# Designing a minibinder against a bacterial DUF3368 domain-containing protein

Target sequence: MTEPVVINASPLILLSRGDHLGLLQAFASEVWVPTPVAREIRQRGPTDITARALSTTDWLRVHPELPIPESIARRRLGAGESATLAIALEHRLTAIIDDLAGRRCAEGLGLSLRGTLGIVLAAKRRGLIPAARPILADLIAGGLYLSERVLDEALRRVDE

Starting binder: MKTKKEEKDEEFKKLKKELDEKYDKFLEKKENGELTPEQIKIMKLKFQQQYDFLEALEIERDE

Computed backbone of the complex, before any changes:
């Protein structure tokens, strides 16, 4: 039994596009989706793959937005990032976030964080997937920005 | 006295510190108006990739 993690929109969208949401369960049995993040996803339409995943996936739990502390509000992040970090801070949970300004905010608050790239690589290191490269290729095709140089170096770190 | 794990941890901390310093200098130039919007866009992408790479290194430390 693991503590939940809190996820922002970008990693949720990227992972759902390749049908890789299941990787999140390697890190938590339940994933909290802040209300502003869920709203952003639902505005993409009822046929959107991420919106459908949000409505059909039991372990993706929508969590009410909490008040945003000044330490987060002063950073002027997007609504999803702010909501994600506020919930993570209140409950001392890992934040799943890709945006650099959000990640820097999380670090300044002493929060644990992971990005989309980190989720895939950790799954490979734990032996939960046979290879990271095909999954990363799917994610890049779906919008993950990663140069070929950085991709190759990251794969070498997991013996690929 | 140092193990291979300790050497990797020290290298990670050094790389992280160097990247944080470069990023802070970038933020100072941005706030001082010393960068064009195009330069800001390009540098943000490069920093994002470098921090993503550091996350991959940190995975080894967590394991």
């Amino acid at each position: 039994m693991t503590e939940p993690v809190v996820i922002n929109a970008s990693p949720l969208i990227l992972l759902s596009r390749g049908d890789h949401l299941g990787l999140l369960q390697a890190f938590a049995s339940e994933v909290w989706v802040p209300t502003p993040v869920a709203r952003e996803i639902r505005q993409r339409g009822p046929t959107d793959i991420t919106a459908r995943a949000l409505s059909t996936t039991d372990w993706l739990r929508v969590h009410p937005e909490l008040p945003i502390p000044e330490s987060i509000a002063r950073r002027r992040l997007g609504a999803g990032e702010s909501a994600t970090l506020a919930i993570a801070l209140e409950h001392r949970l890992t934040a799943i976030i890709d945006d650099l300004a959000g990640r820097r905010c999380a670090e300044g608050l002493g929060l644990s964080l992971r990005g989309t790239l980190g989720i895939v690589l950790a799954a490979k290191r734990r032996g939960l997937i046979p290879a990271a490269r095909p999954i990363l290729a799917d994610l890049i095709a779906g919008g993950l920005y990663l140069s070929e140089r950085v991709l190759d170096e990251a794969l070498r770190r997991v013996d690929e | 006295m140092k193990t291979k794990k300790e050497e990797k941890d020290e290298e990670f901390k050094k790389l992280k510190k160097e990247l944080d310093e470069k990023y802070d200098k970038f933020l100072e130039k941005k706030e001082n108006g010393e960068l064009t919007p195009e330069q800001i866009k390009i540098m943000k992408l490069k920093f994002q990739q470098q921090y993503d790479f550091l996350e991959a290194l940190e995975i080894e430390r967590d394991e």

Nothing here is measured in a lab: the structures and the effect of every mutation are computed predictions.

## Along the binder's helix 2

The first mutant, Ile40Val, is expected to leave affinity about where it is. Binder position 40 lies in helix 2 and makes no stable contact with the target as either residue, so removing a methyl group probably matters little. The starting sequence remains the working design.

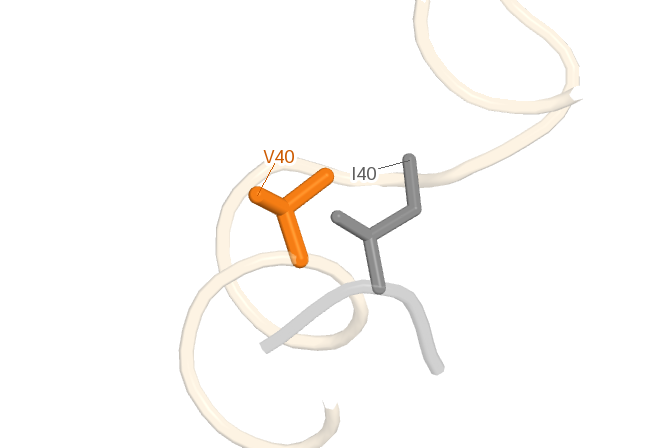
Ile40Val, with no target residue near enough to draw; close-ups show the old side chain in gray, the new one in orange and target residues in blue. Here and below, any dashes link polar atoms that lie close in one sampled model; the description keeps to bonds found in a majority of the models.

Glu60Met also makes no appreciable difference to predicted affinity. Near the end of helix 2, the binder's Glu60 forms a salt bridge with target Arg157, whereas methionine rests against target Arg125 and Arg157. Arginine has a hydrocarbon stem beneath its charged tip, so packing may make up for the lost charge pair here. The mutation is not kept.

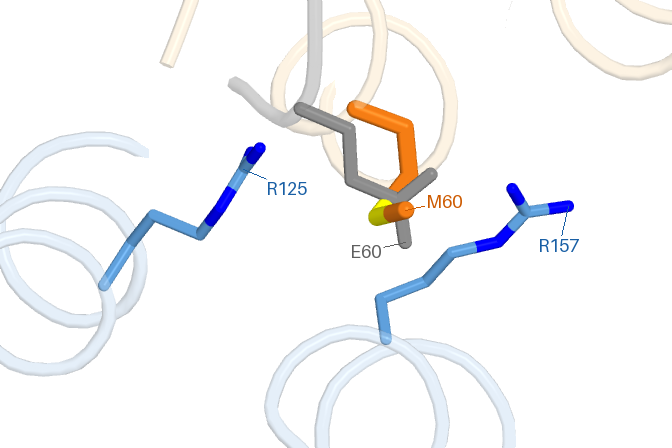
Glu60Met with target Arg125 and Arg157.

With Leu45Val, affinity is expected to hold steady. Both side chains lie against target Tyr145, which suggests that a smaller hydrophobic residue can do this job. The binder's Gln49 loses its hydrogen bond to target Ser147 and its contact with target Val150, at no evident cost. Leucine stays.

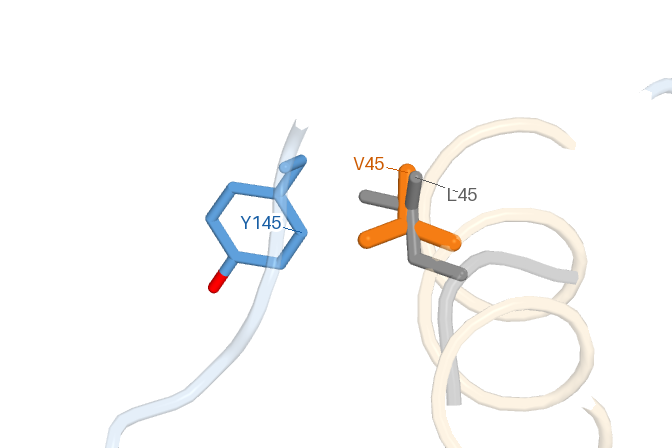
Leu45Val with target Tyr145.

Leu57Pro is expected to reduce affinity. The binder's Leu57 leans on target Arg157, but the proline mutant cannot be placed reliably on the target, so there are no new contacts to compare. Proline lacks the backbone NH that a helix needs for hydrogen bonding, and distortion of helix 2 is a likely cause.

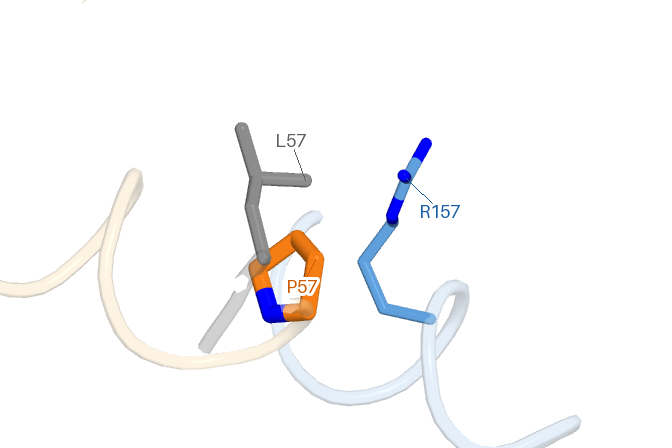
Leu57Pro laid onto the earlier design's pose, with target Arg157.

For Gln48Arg, the prediction is essentially unchanged affinity. The binder's Gln48 hydrogen-bonds to the backbone of target Asp98 and touches target Leu100. Arginine instead lies along Asp98 and forms a salt bridge with it. One long polar side chain seems to stand in for the other, and the working design keeps glutamine.

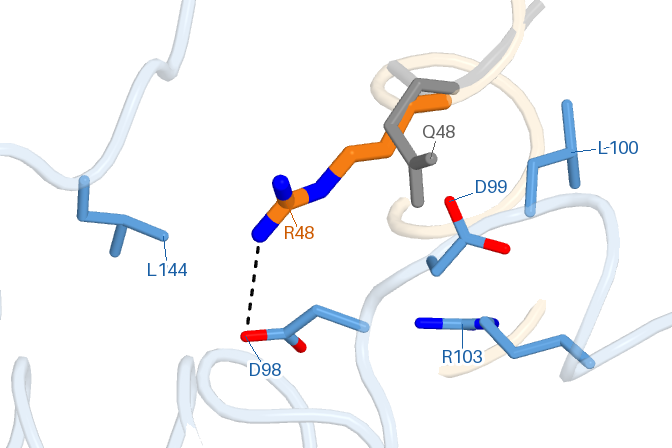
Gln48Arg with target Asp98, Asp99, Leu100, Arg103 and Leu144.

Leu57Ala is expected to enhance affinity. Alanine still touches target Arg157, and the binder's Asp52 gains a contact with target Leu117. Unlike proline, alanine suits a helix very well, and its small size may let helix 2 settle more comfortably against the target. This mutant becomes the working design.

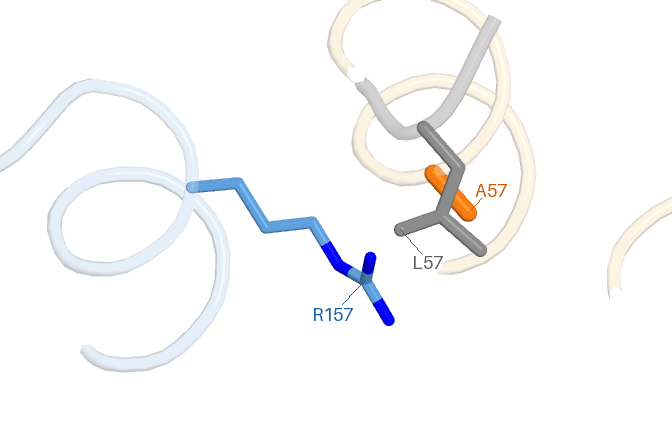
Leu57Ala with target Arg157.

## The binder's C-terminal end and the target's arginines

Glu63Thr is expected to reduce affinity sharply. In the working design, Glu63, the binder's last residue, sits just beyond helix 2, forming salt bridges with target Arg114 and Arg126 and resting on target Ala122, Arg125 and Arg126. Threonine reaches only Arg125, through packing and a hydrogen bond. A short, neutral side chain appears to be a poor match for this positive patch.

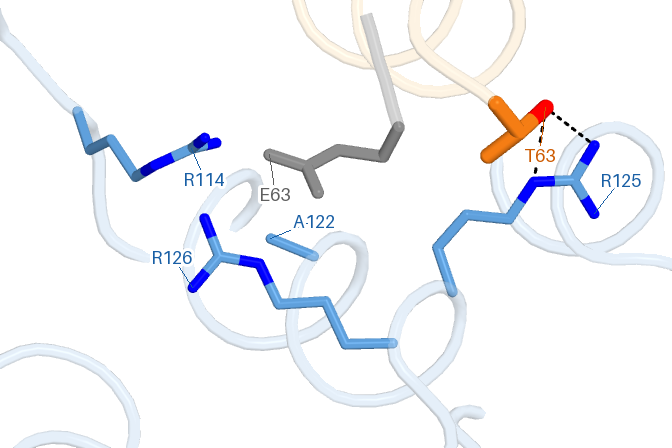
Glu63Thr with target Arg114, Ala122, Arg125 and Arg126.

Lower affinity is also predicted for Glu63Ala. The methyl group touches target Arg125, but glutamate's salt bridges are gone, which probably accounts for the drop. The contacts do not explain why alanine costs less than threonine.

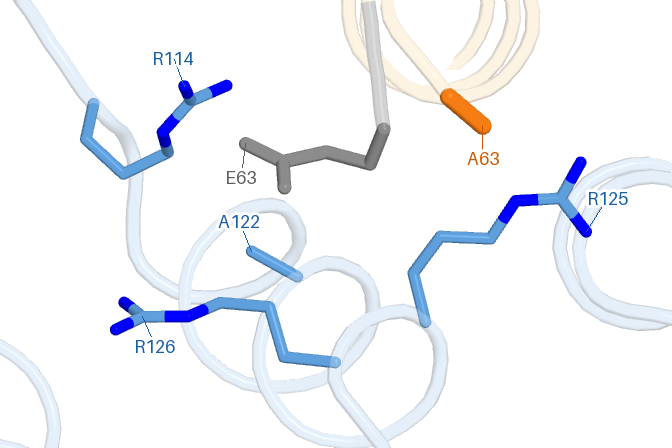
Glu63Ala with target Arg114, Ala122, Arg125 and Arg126.

Glu60Met, now made on top of Leu57Ala, is expected to reduce affinity greatly. Methionine keeps the packing against target Arg157 but gives up the salt bridge, and this time it gains no contact with target Arg125. The binder also loses the hydrogen bond from Gln49 to target Ser147 and the packing of Glu63 on target Arg126. Missing compensation may be why a swap tolerated earlier is costly here, so a neutral result is worth rechecking once a nearby residue changes.

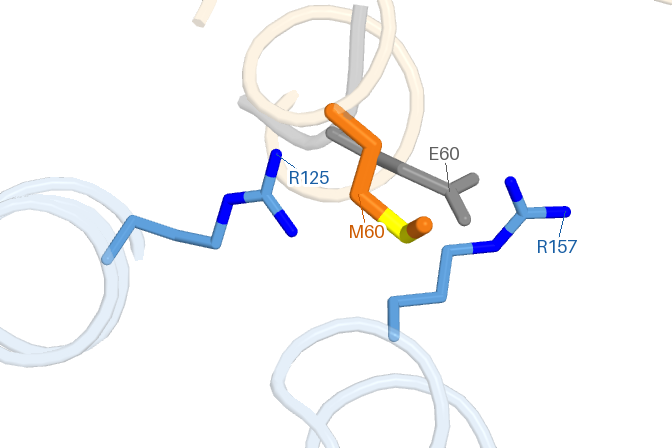
Glu60Met in the Leu57Ala design, with target Arg125 and Arg157.

Glu63Leu is expected to reduce affinity. Leucine has more bulk than alanine, yet it too touches only target Arg125. The binder's Glu55 and Glu58 take up salt bridges with target Arg114, apparently without making up for the acid lost from position 63.

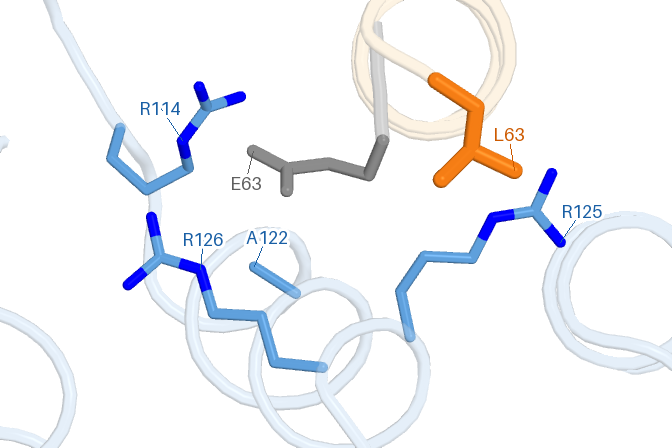
Glu63Leu with target Arg114, Ala122, Arg125 and Arg126.

With Glu63Asp, predicted affinity falls as well. Aspartate keeps the negative charge but is a methylene shorter. It pairs with target Arg125 instead of Arg114 and Arg126, and glutamate's packing disappears. Taken together, the mutants at this position suggest that both charge and reach matter. The working design still carries Leu57Ala alone.

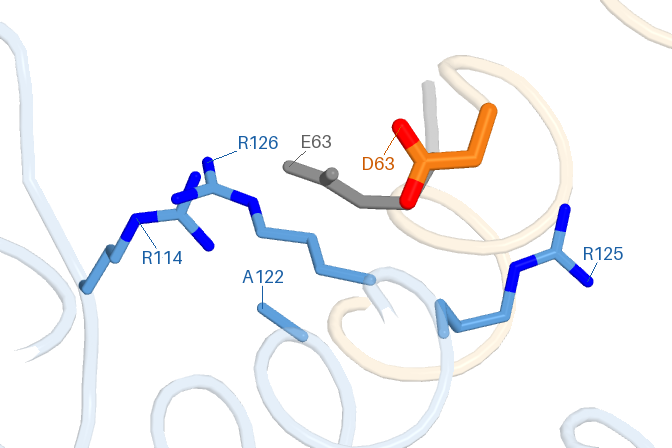
Glu63Asp with target Arg114, Ala122, Arg125 and Arg126.

## The surface around target Leu100 and Arg104

Asp20Glu is expected to reduce affinity by a wide margin. The binder's Asp20, in helix 1, forms a salt bridge with target Arg104. Glutamate preserves it but brings its negative charge close to target Glu107, and the binder's Glu63 loses its packing on target Arg126. Repulsion between the acids is a plausible contributor.

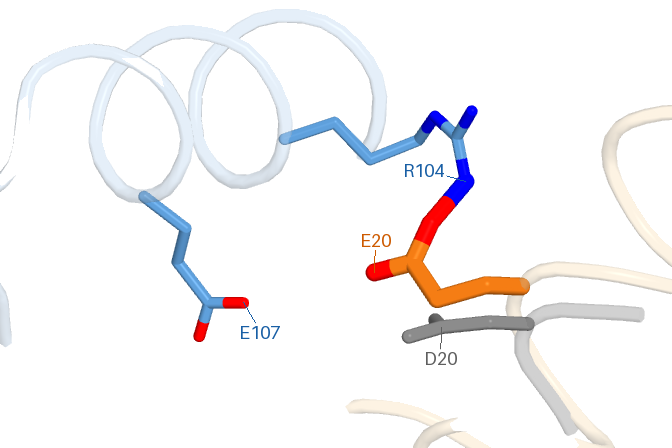
Asp20Glu with target Arg104 and Glu107.

Asp20Phe is expected to enhance affinity greatly. The salt bridge gives way to an aromatic ring lying against target Leu100 and Arg104. New packing appears between binder Leu19 and target Leu100, binder Lys16 and target Glu107, and binder Lys46 and target Tyr145. Some contacts go, including those of binder Tyr23 and Tyr51 with target Arg104.

The likely advantage is that phenylalanine covers nonpolar surface without placing a negative charge near target Glu107. An exposed salt bridge, which competes with water, can be worth less than such packing. The working design is now Asp20Phe/Leu57Ala.

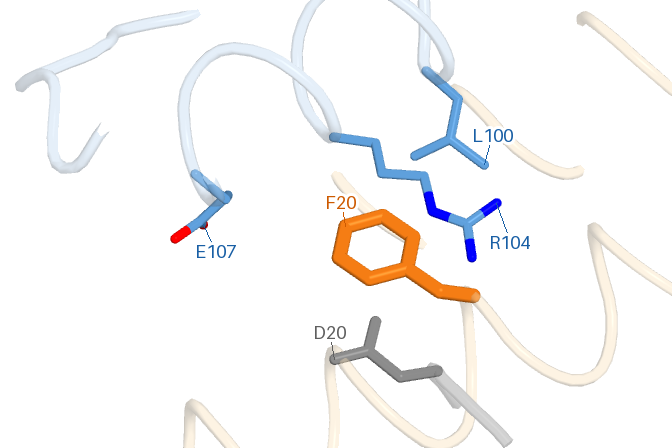
Asp20Phe with target Leu100, Arg104 and Glu107.

Lys44Tyr is expected to reduce affinity. The binder's Lys44, in helix 2, has no lasting contact with the target. Tyrosine hydrogen-bonds to target Asp99 and to the backbone of target Leu100 and Ala101, and also packs against Leu100. However, binder Leu19 leaves target Leu100, Lys46 leaves target Tyr145, and Gln48 stops packing on target Asp98. The new ring may be gaining its contacts at the expense of a better existing fit, and it is not adopted.

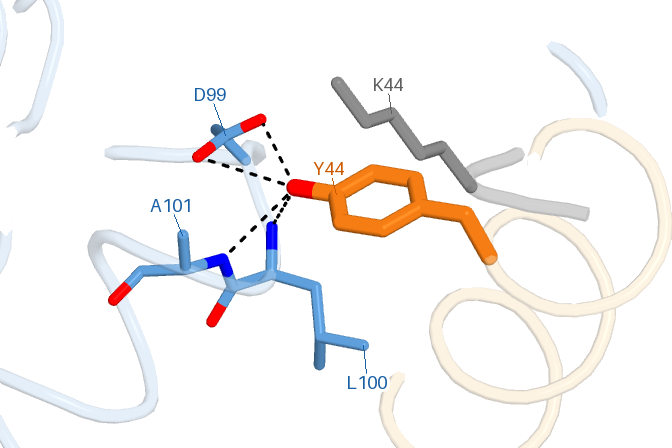
Lys44Tyr with target Asp99, Leu100 and Ala101.

## Side chains across both binder helices

A drop in affinity is predicted for Ile59Val. The binder's Ile59, late in helix 2, nestles against target Arg114, Gly118, Leu121 and Ala122. Valine keeps Leu121 but otherwise shifts to target Arg125 and Arg157, while the binder's Lys8 ends up near the like charge of Arg157. Small residues such as glycine and alanine leave room on a helix surface, and isoleucine probably fills that room better.

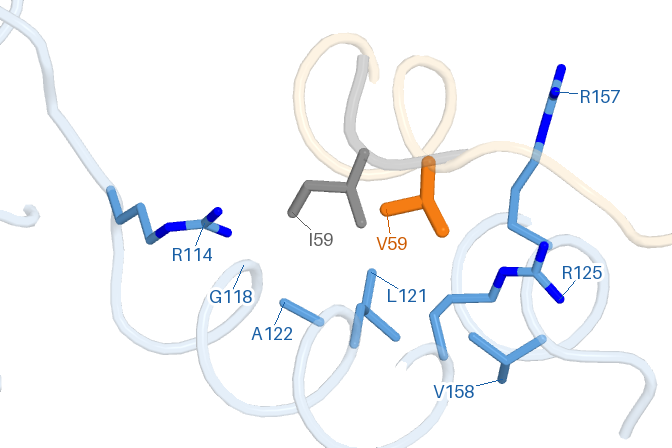
Ile59Val with target Arg114, Gly118, Leu121, Ala122, Arg125, Arg157 and Val158.

Tyr23Leu is expected to reduce affinity too. The binder's Tyr23, in helix 1, lies against target Leu100, and leucine touches both Leu100 and target Arg104. Its binder neighbors Leu19 and Phe20, though, both lose contact with Leu100. Tyrosine may help organize this hydrophobic cluster, a role that a new salt bridge between binder Glu31 and target Arg76 does not seem to replace.

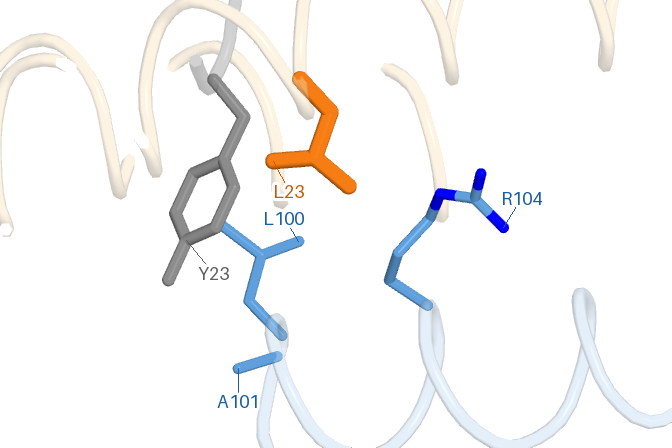
Tyr23Leu with target Leu100, Ala101 and Arg104.

Gln48Ser brings a large predicted loss of affinity. In the working design, the binder's Gln48 packs against target Asp98 and has a hydrogen bond involving backbone with target Arg103. Serine only grazes target Leu100 and Arg103, and the binder's Tyr51 loses its packing on target Glu107. Since arginine is tolerated here in the starting design, length seems to matter more than the exact polar group.

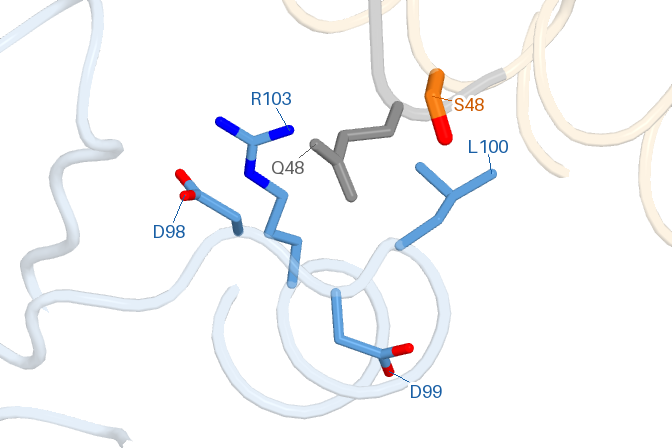
Gln48Ser with target Asp98, Asp99, Leu100 and Arg103.

Glu60Lys is expected to reduce affinity steeply. The binder's Glu60 packs and pairs with target Arg157 and shares a backbone hydrogen bond with target Arg125. Lysine merely brushes Arg125, and the binder's Ala57 also parts from Arg157. Reversing the charge removes a salt bridge and probably adds repulsion from the surrounding arginines.

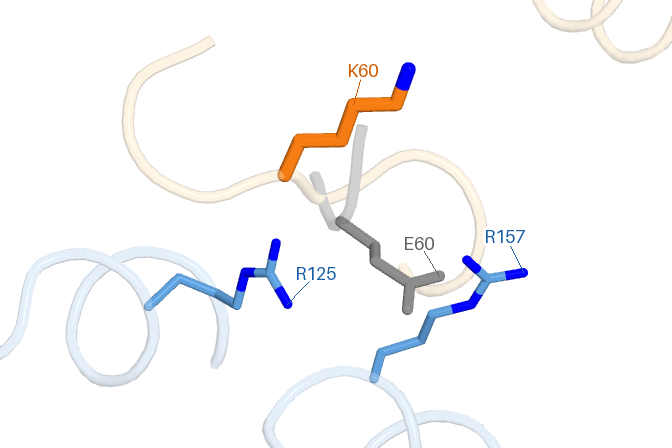
Glu60Lys with target Arg125 and Arg157.

For Leu19Phe, predicted affinity is much lower. Both residues touch target Leu100 from helix 1, so the direct contact does not explain the result. Elsewhere, the binder's Phe20 and Tyr23 gain contacts, but Phe47 leaves target Leu100, Gln48 stops packing on target Asp98, and Lys46 leaves target Tyr145. The larger ring may crowd the cluster and displace helix 2. Leucine is retained.

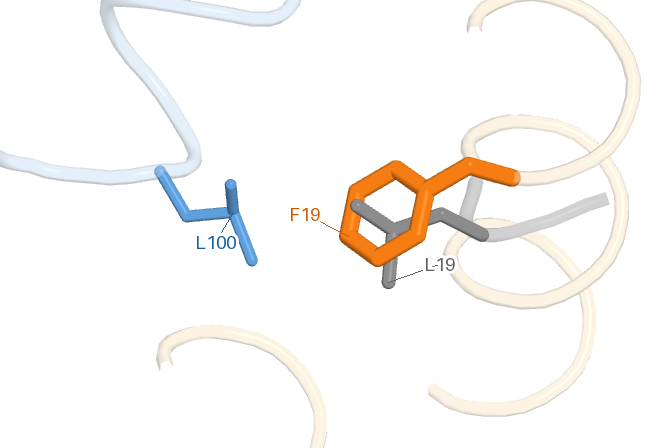
Leu19Phe with target Leu100.

## What this target wants from a binder

The best design overall is Asp20Phe/Leu57Ala, with a confidently modelled interface and much higher predicted affinity than the starting binder.

Its sequence: MKTKKEEKDEEFKKLKKELFEKYDKFLEKKENGELTPEQIKIMKLKFQQQYDFLEAAEIERDE

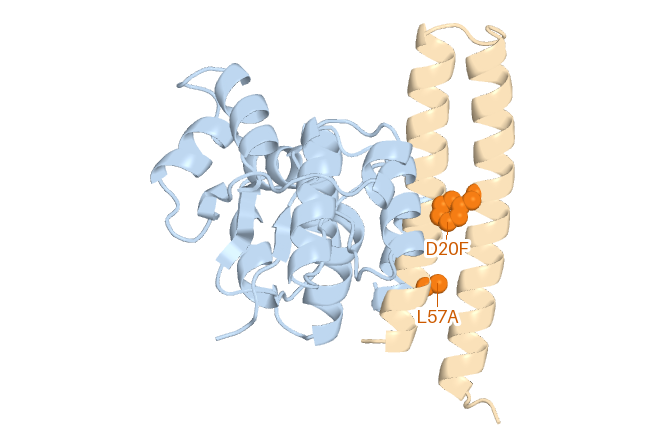
The whole final complex, with the target in pale blue, the binder in pale orange and the changed side chains, Phe20 and Ala57, as orange spheres.

Around target Leu100, the predictions favor a fitted hydrophobic cluster, made here by binder Leu19, Phe20, Tyr23, Phe47 and Tyr51. They prefer phenylalanine to either acid at position 20, leucine to phenylalanine at 19, and tyrosine to leucine at 23. At the edge, binder Lys16 and Asp24 pair with target Glu107 and Arg104, respectively.

Along helix 2, they favor a long polar side chain at 48, a small helix-forming residue at 57, and isoleucine at 59 against target Gly118, Leu121 and Ala122. Positions 40 and 45 tolerate valine in the starting design. Binder Gln49 hydrogen-bonds to target Ser147, and Asp52 and Glu55 pair with target Arg103, although none of these is mutated to test its importance.

At the C-terminal end, the predictions favor glutamate at both 60 and 63, reaching target Arg157 and Arg126, respectively. They argue against removing or reversing those charges, shortening the side chains at 48, 59 or 63, putting proline at 57, or adding bulk at 19 or 44, where it appears to disturb the neighboring contacts.